The starting design is a 115-residue nanobody (VHH) modelled against bacterial type III pantothenate kinase. Its CDR loops sit along a short strand of the target and the loops and helices around it.

Target sequence: MWLLAADIGNTNITLGLFDLSQTVPCPASGARCPRLAGTWRVRTEIGRTAEEHFGAVRDFLAWCGTDLSGVRAVAMCSVVPPLTVTLAEMAQRFFQVEPLVVTGAMDLGVRNAYRPPEAVGADRLVNAVAALHFYGAPGIIVDFGTATTFDAIAADGTYLGGAIAPGIMTAAEALFQRTAQLPRVALSPPPQAIGQTTPQSIQSGIVFGYVGLVKELVQRFKGELGGDAQVIATGGLAPLIAPMTGVVDAINPDLTLLGLALIWQQQTG

Starting nanobody: EVQLVESGGGLVQAGESLRLSCAASGSIFDYYPIGWYRQPPGKQREGVAAIALSGRTKYAESVKGRFAISKANAKNTVYLQMNSLRPEDTAVYYCKVDGPTIDYWGQGTQVTVSS

Predicted complex (target, then binder):
Amino acid sequence: MWLLAADIGNTNITLGLFDLSQTVPCPASGARCPRLAGTWRVRTEIGRTAEEHFGAVRDFLAWCGTDLSGVRAVAMCSVVPPLTVTLAEMAQRFFQVEPLVVTGAMDLGVRNAYRPPEAVGADRLVNAVAALHFYGAPGIIVDFGTATTFDAIAADGTYLGGAIAPGIMTAAEALFQRTAQLPRVALSPPPQAIGQTTPQSIQSGIVFGYVGLVKELVQRFKGELGGDAQVIATGGLAPLIAPMTGVVDAINPDLTLLGLALIWQQQTG
Amino acid sequence: EVQLVESGGGLVQAGESLRLSCAASGSIFDYYPIGWYRQPPGKQREGVAAIALSGRTKYAESVKGRFAISKANAKNTVYLQMNSLRPEDTAVYYCKVDGPTIDYWGQGTQVTVSS
């Protein structure tokens, strides 16, 4: 018996398949979380139909060794409203389930101090729920996604808000797309900060610049939260940047999916 | 599949030192906090020490000042230096990587401290 979770982002849709017959206690809260059995990623394409998304989900289920009849629930969060409608249609038509669509307006079991509370992206709140259960409070979440976001959890478990910066790939791609002569480069640290070639200059500015951005904001957040805040990184580029910062305590690539499973269990159980 | 292999256990006299090693396949230590746990005879498994990706360490009060955890990411290995050993430190010591939904445990290594 499976929960299908979907994180619908601006760049990618990330799918998770959770085994509802197996749960583990979250280390910090003791709340029971369904076991994540597999993940799948597809590119976000607003024009895709419910049938096309079902095709991708069917491939994912086959990869995990299960079929459609095993999926008893669907949960999602989305920052792409047309796809929220399309994937909800997919869940209703092909799985005969009403999906849980997580929004900032819902009671997610975390106090939300964002103003107005509904303005915060659901994915940021979902991450905060997961971080609170798995890592505790106070906490800082750094998500290296389409945007680079920072989110703060106070010692009492309240979501306080955070910061939003451009995503690393967005910044790097802008240099390539907005100039005639700057090449597209692999995102890796150059041998020195002072680049002697154009590719090395770009690599230095992007990679070492984002290391600095993360260090500065984490330091400021810790000052406002108290020095013991745990720092959790997520998002596809976390492995590139987080280890170089010296301020990240753990990388959890599945944080958003885990948060969806926890919220689903809280809302339906 | 991740495998964790502990080594360095054995029989020692009280007051002596041991160094445990935990080696993992792959680069698993780049992502998750890593810890040492122990199970004394007839008791439940308990945490001993942990190290975060940032290098931040935590210790059980009973071992603080005597044990030191460290890691060598290039070798994909975590160490537990155990000094001033006491008979109550006798246990099977386990390496654990704290995955979000999957815990990875080693098979354990026996440490016996005679008085």

Numbering is sequential along each chain and follows no antibody scheme. In CDR1, Tyr31 lies against target Pro239, Ile251 and Pro253, and Pro33 against target Ala250. CDR2 gathers Ala52, Leu53, Ser54 and Arg56 around target Asp249, while Pro100 and Thr101 of CDR3 reach target Leu258. All structures here, and all gains, losses and ties, are computed rather than measured. Each round makes one change to the reference, the best design so far.

Round 1 makes p.Asp30Ala in CDR1, where the aspartate only grazes target Ile251. Following this change, the complex is predicted to be more stable, and Ala30 enters the reference. The alanine just brushes target Pro243 and Ile251, and binder Leu53 gains contact with target Val248. Shedding a charge near nonpolar residues may help, though such faint contacts explain little.

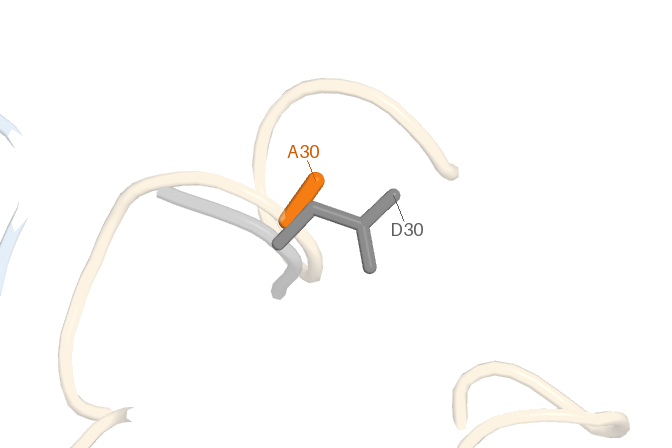
The site of p.Asp30Ala, with the old side chain gray and the new one orange; target residues, blue in close-ups, are too distant to be drawn here. These views use one predicted model apiece and draw its polar contacts as dashes; some don't hold up in repeat predictions, and the text doesn't count them.

Round 2 tries p.Pro33Leu at a CDR1 proline resting on target Ala250. The variant is predicted to be a much weaker binder than the reference. It has no reliable modelled placement, so its contacts are unknown. Leucine may be too large here, or the loop may need proline's rigidity.

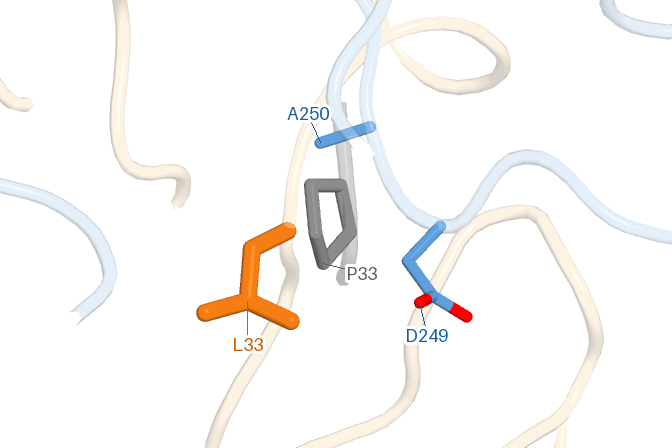
The change p.Pro33Leu beside target Asp249 and Ala250.

Round 3 brings p.Arg56Glu to CDR2. The arginine forms salt bridges with target Asp228 and Asp249 and hydrogen-bonds to the backbone of target Ala229, while lying near the target's positive Lys222. With glutamate in place, predicted binding falls sharply. No dependable pose emerges, plausibly because a negative side chain turns attraction to the aspartates into repulsion.

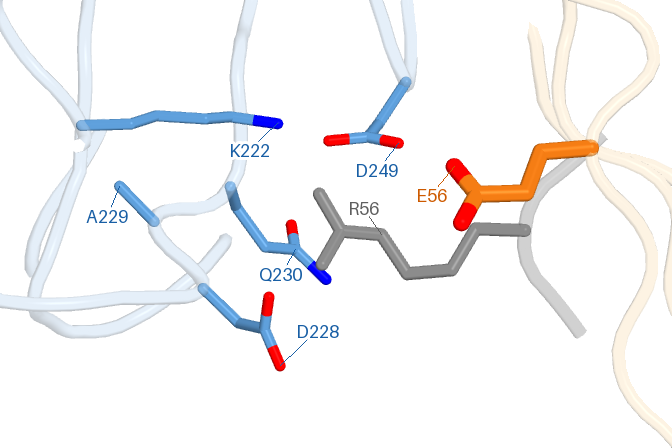
The change p.Arg56Glu among target Lys222, Asp228, Ala229 and Asp249.

Round 4 tests p.Tyr31Leu in CDR1. The tyrosine touches target Pro239, Ile251 and Pro253 and shares a backbone hydrogen bond with Ile251. Following the change, the modelled complex is about equally stable, and the reference keeps tyrosine. Leucine retains only the Pro239 contact, while binder Pro100 picks up target Pro253. A sizeable nonpolar side chain seems to serve without an aromatic ring.

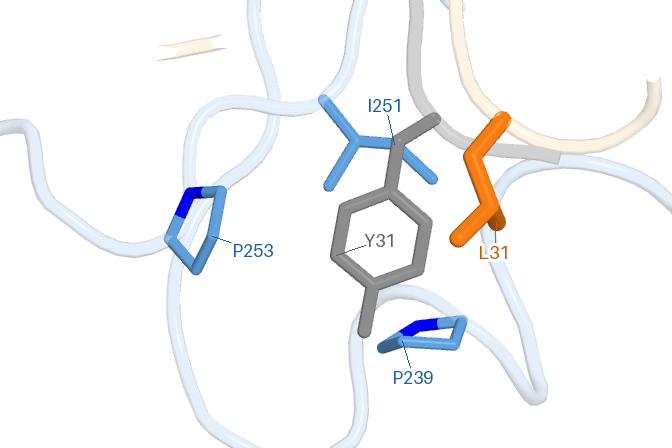
The change p.Tyr31Leu with target Pro239, Ile251 and Pro253.

Round 5 introduces p.Ser54Tyr in CDR2. The serine nestles against target Val247 and Asp249, hydrogen-bonds to that aspartate, and pairs its backbone with that of target Val248. The tyrosine variant is expected to bind far more weakly than the reference. It cannot be placed with confidence, and a likely cause is that the ring does not fit where the two backbones run so close.

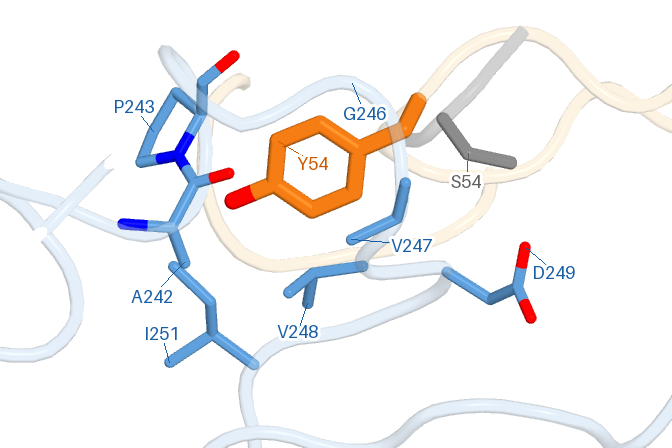
The p.Ser54Tyr variant laid onto the earlier design's pose, with target residues including Val247, Val248 and Asp249.

Round 6 makes p.Ala30Gly, removing a methyl group from a residue that skims target Pro243 and Ile251. With glycine in place, computed binding stays roughly level, and Ala30 remains. Only a faint touch on Ile251 is left. This suggests that the gain in round 1 owes more to losing aspartate than to anything alanine supplies.

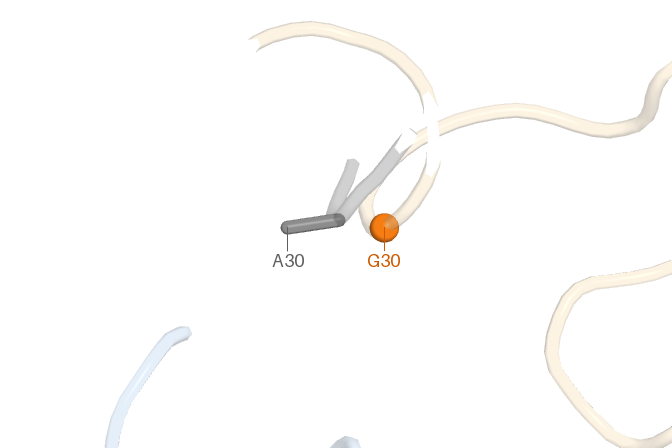
The change p.Ala30Gly, with no target residue near enough to draw.

Round 7 tries p.Tyr32Asn at a CDR1 tyrosine in marginal contact with target Ile251 and Pro253. After the change, the complex is predicted to be about as stable as before, so the reference stands. Asparagine finds no lasting partner, though binder Tyr31 gains target Pro243 and binder Pro100 gains target Pro253. Position 32 appears to contribute little directly.

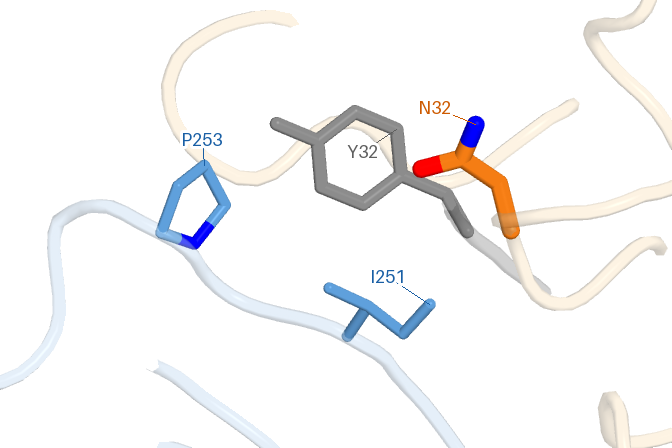
The change p.Tyr32Asn near target Ile251 and Pro253.

Round 8 moves to CDR3 with p.Gly99Gln, where the glycine has no consistent contact with the target. This variant is a stronger predicted binder than the reference and replaces it. Glutamine hydrogen-bonds to the backbone of target Ile251, while binder Tyr31 gives up its own backbone bond to that residue. The long amide side chain probably helps by giving CDR3 an anchor on a strand that glycine cannot reach.

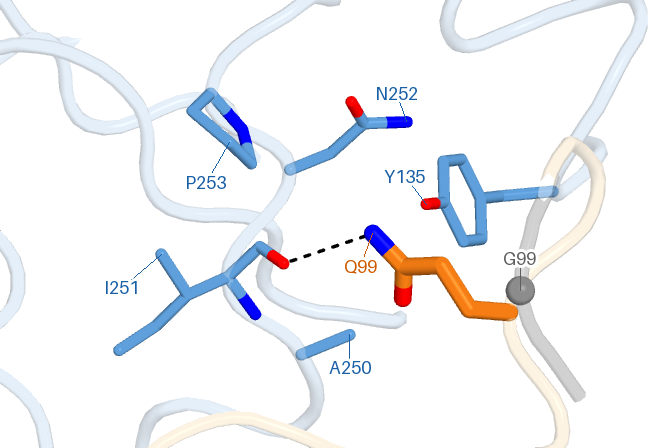
The change p.Gly99Gln with target Tyr135 and Ala250 through Pro253.

Round 9 tests p.Ala30Thr, with the alanine still only brushing target Pro243 and Ile251. With threonine in place, predicted binding rises, and Thr30 is carried forward alongside Gln99. Threonine settles against Pro243, and binder Leu53 gains contact with target Ala250. Its branched side chain seems to fill a gap that alanine and glycine leave, without bringing back aspartate's charge.

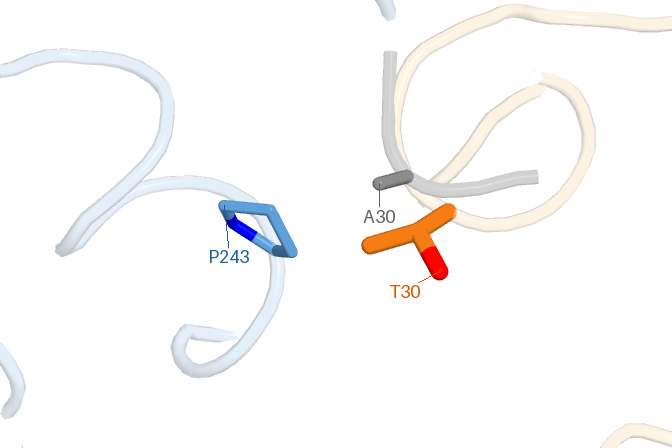
The change p.Ala30Thr next to target Pro243.

Round 10 makes p.Tyr31Ala, at a tyrosine that now lies across target Pro239 and Pro243. Following the change, the modelled complex is less stable, and Tyr31 stays. Alanine recovers the backbone hydrogen bond with target Ile251 but loses both prolines, and binder Leu53 loses target Ala250. Given the tie with leucine, the position probably needs enough nonpolar bulk to reach Pro239.

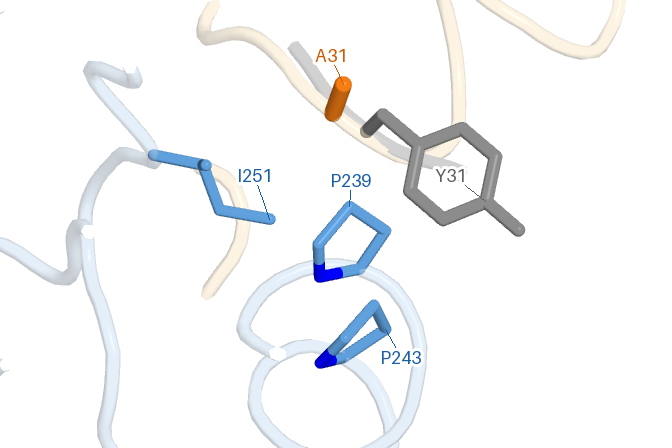
The change p.Tyr31Ala with target Pro239, Pro243 and Ile251.

Round 11 introduces p.Pro100Asn in CDR3, where the reference's proline sits against target Phe134 and Tyr135. The variant is computed to be a far weaker binder than the reference. Asparagine hydrogen-bonds to target Asp254 and binder Leu53 gains target Val248, but the aromatic contacts disappear. Binder Thr30 also leaves target Pro243, and binder Gln99 loses its bond to target Ile251. A new polar bond apparently cannot replace a rigid, nonpolar ring that may also shape the loop.

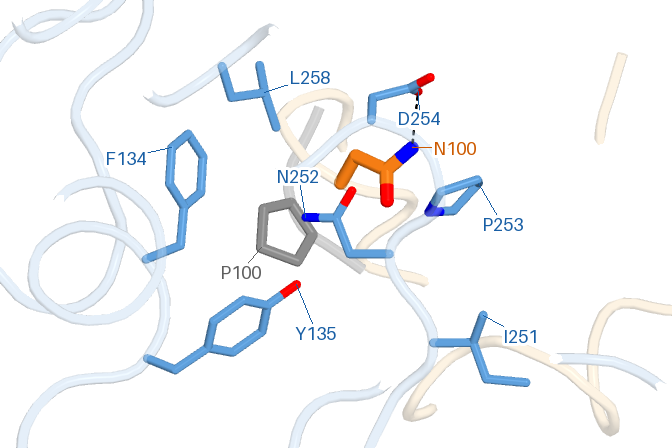
The change p.Pro100Asn amid target residues including Phe134, Tyr135 and Asp254.

Round 12 tries p.Ser54Thr, adding a methyl group to the serine that touches target Val247 and bonds to target Asp249 and the Val248 backbone. With threonine in place, predicted binding drops steeply. The bond to Asp249 survives and the residue now presses on Val248, but the backbone hydrogen bond is gone. Binder Thr101 also trades target Phe134 for contact with target Leu36 and a bond to target Asp254. Even a small branch may push the backbones apart, consistent with the tyrosine result.

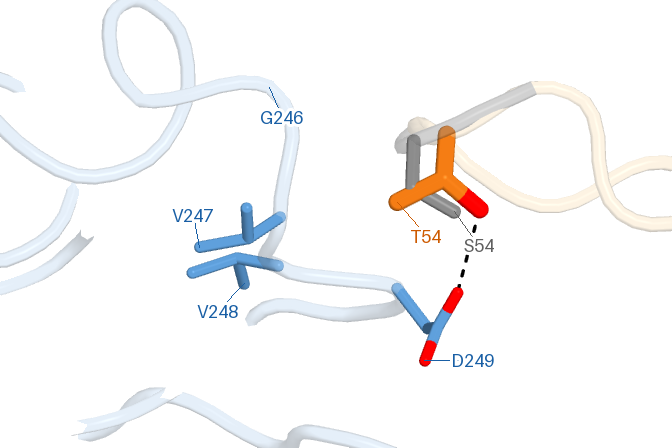
The change p.Ser54Thr beside target Gly246 through Asp249.

Round 13 tests p.Thr101Trp at a CDR3 threonine touching target Phe134 and Leu258. Following the change, the complex is predicted to be much less stable. Tryptophan keeps Phe134 but exchanges Leu258 for target Asn252. Binder Gln99 switches its hydrogen bond from target Ile251 to target Tyr135, binder Thr30 and Tyr31 both leave target Pro243, and Tyr31 regains its packing and backbone bond with Ile251. The bulky ring seems to shift the nanobody enough to disturb CDR1 as well.

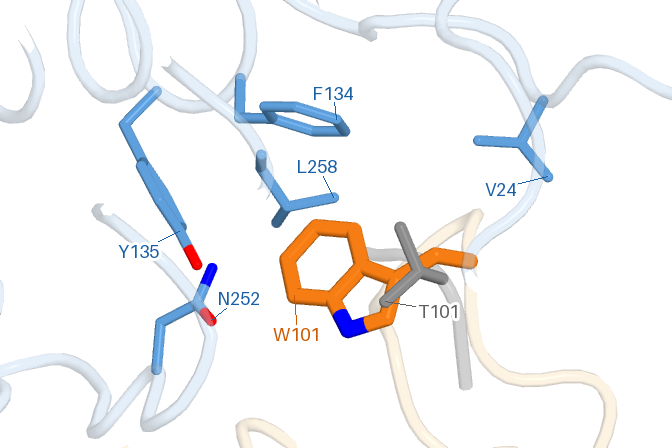
The change p.Thr101Trp with target Val24, Phe134, Tyr135, Asn252 and Leu258.

Round 14 makes p.Leu53Phe in CDR2. The leucine lies along target Asp249, Ala250 and Ile251 and shares a backbone hydrogen bond with Asp249. The phenylalanine variant is expected to be a much weaker binder than the reference. Its position on the target is uncertain, leaving no contacts to interpret. A wider, flat ring may fit poorly where leucine follows the target chain.

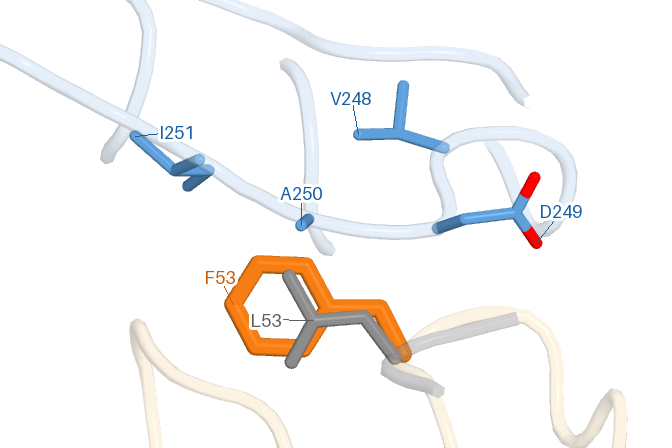
The change p.Leu53Phe along target Val248 through Ile251.

Round 15 introduces p.Ser54Gly, removing the side chain of the serine that engages target Val247, Val248 and Asp249. With glycine in place, computed binding falls a long way. The backbone bond to Val248 holds, but the packing and the hydrogen bond to Asp249 vanish, and binder Leu53 swaps target Ala250 for Val248. Of the residues tried here, serine alone seems both able to bond to the aspartate and slim enough to let the backbones pair.

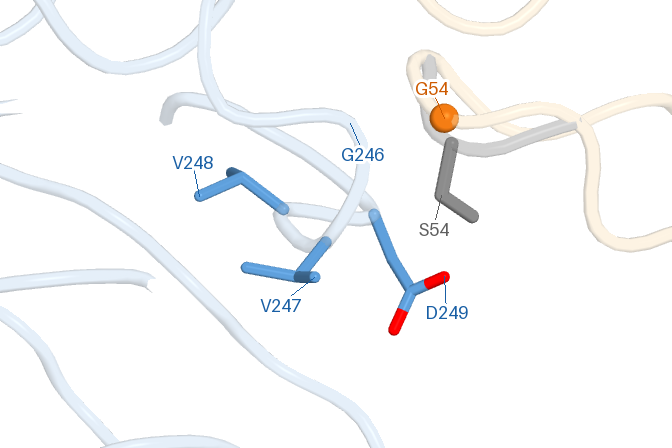
The change p.Ser54Gly beside target Gly246 through Asp249.

The best design overall is the reference from round 9, which differs from the start by p.Asp30Thr (by way of alanine) and p.Gly99Gln. It is predicted to bind far better than the starting nanobody, and its interface is modelled with confidence.

Final nanobody: EVQLVESGGGLVQAGESLRLSCAASGSIFTYYPIGWYRQPPGKQREGVAAIALSGRTKYAESVKGRFAISKANAKNTVYLQMNSLRPEDTAVYYCKVDQPTIDYWGQGTQVTVSS

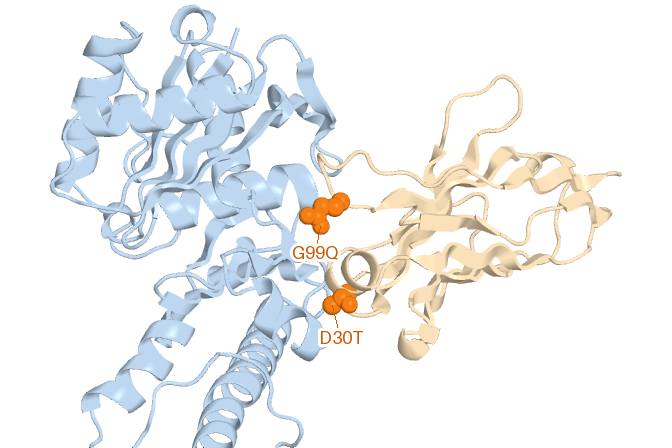
The whole final complex, with the target pale blue, the binder pale orange, and the side chains of binder Thr30 and Gln99 as orange spheres.

The predictions favor a binder whose CDR2 fits closely around target Asp249. That means an aliphatic Leu53 and a small, hydroxyl-bearing Ser54, both paired with the target backbone, and a positive Arg56 bridging target Asp228 and Asp249. In CDR1 they favor an uncharged residue at 30 that reaches target Pro243, as threonine does, a sizeable side chain such as tyrosine or leucine at 31 over target Pro239, and proline at 33. Position 32 appears more forgiving. In CDR3 they favor glutamine at 99 to bond to the backbone of target Ile251, with compact Pro100 and Thr101 against the target's Phe134, Tyr135 and Leu258.

They argue against extra bulk at binder positions 33, 53, 54 and 101, negative charge at 30 or 56, stripping the side chain back at 31 or 54, and giving up Pro100 for a polar residue such as asparagine.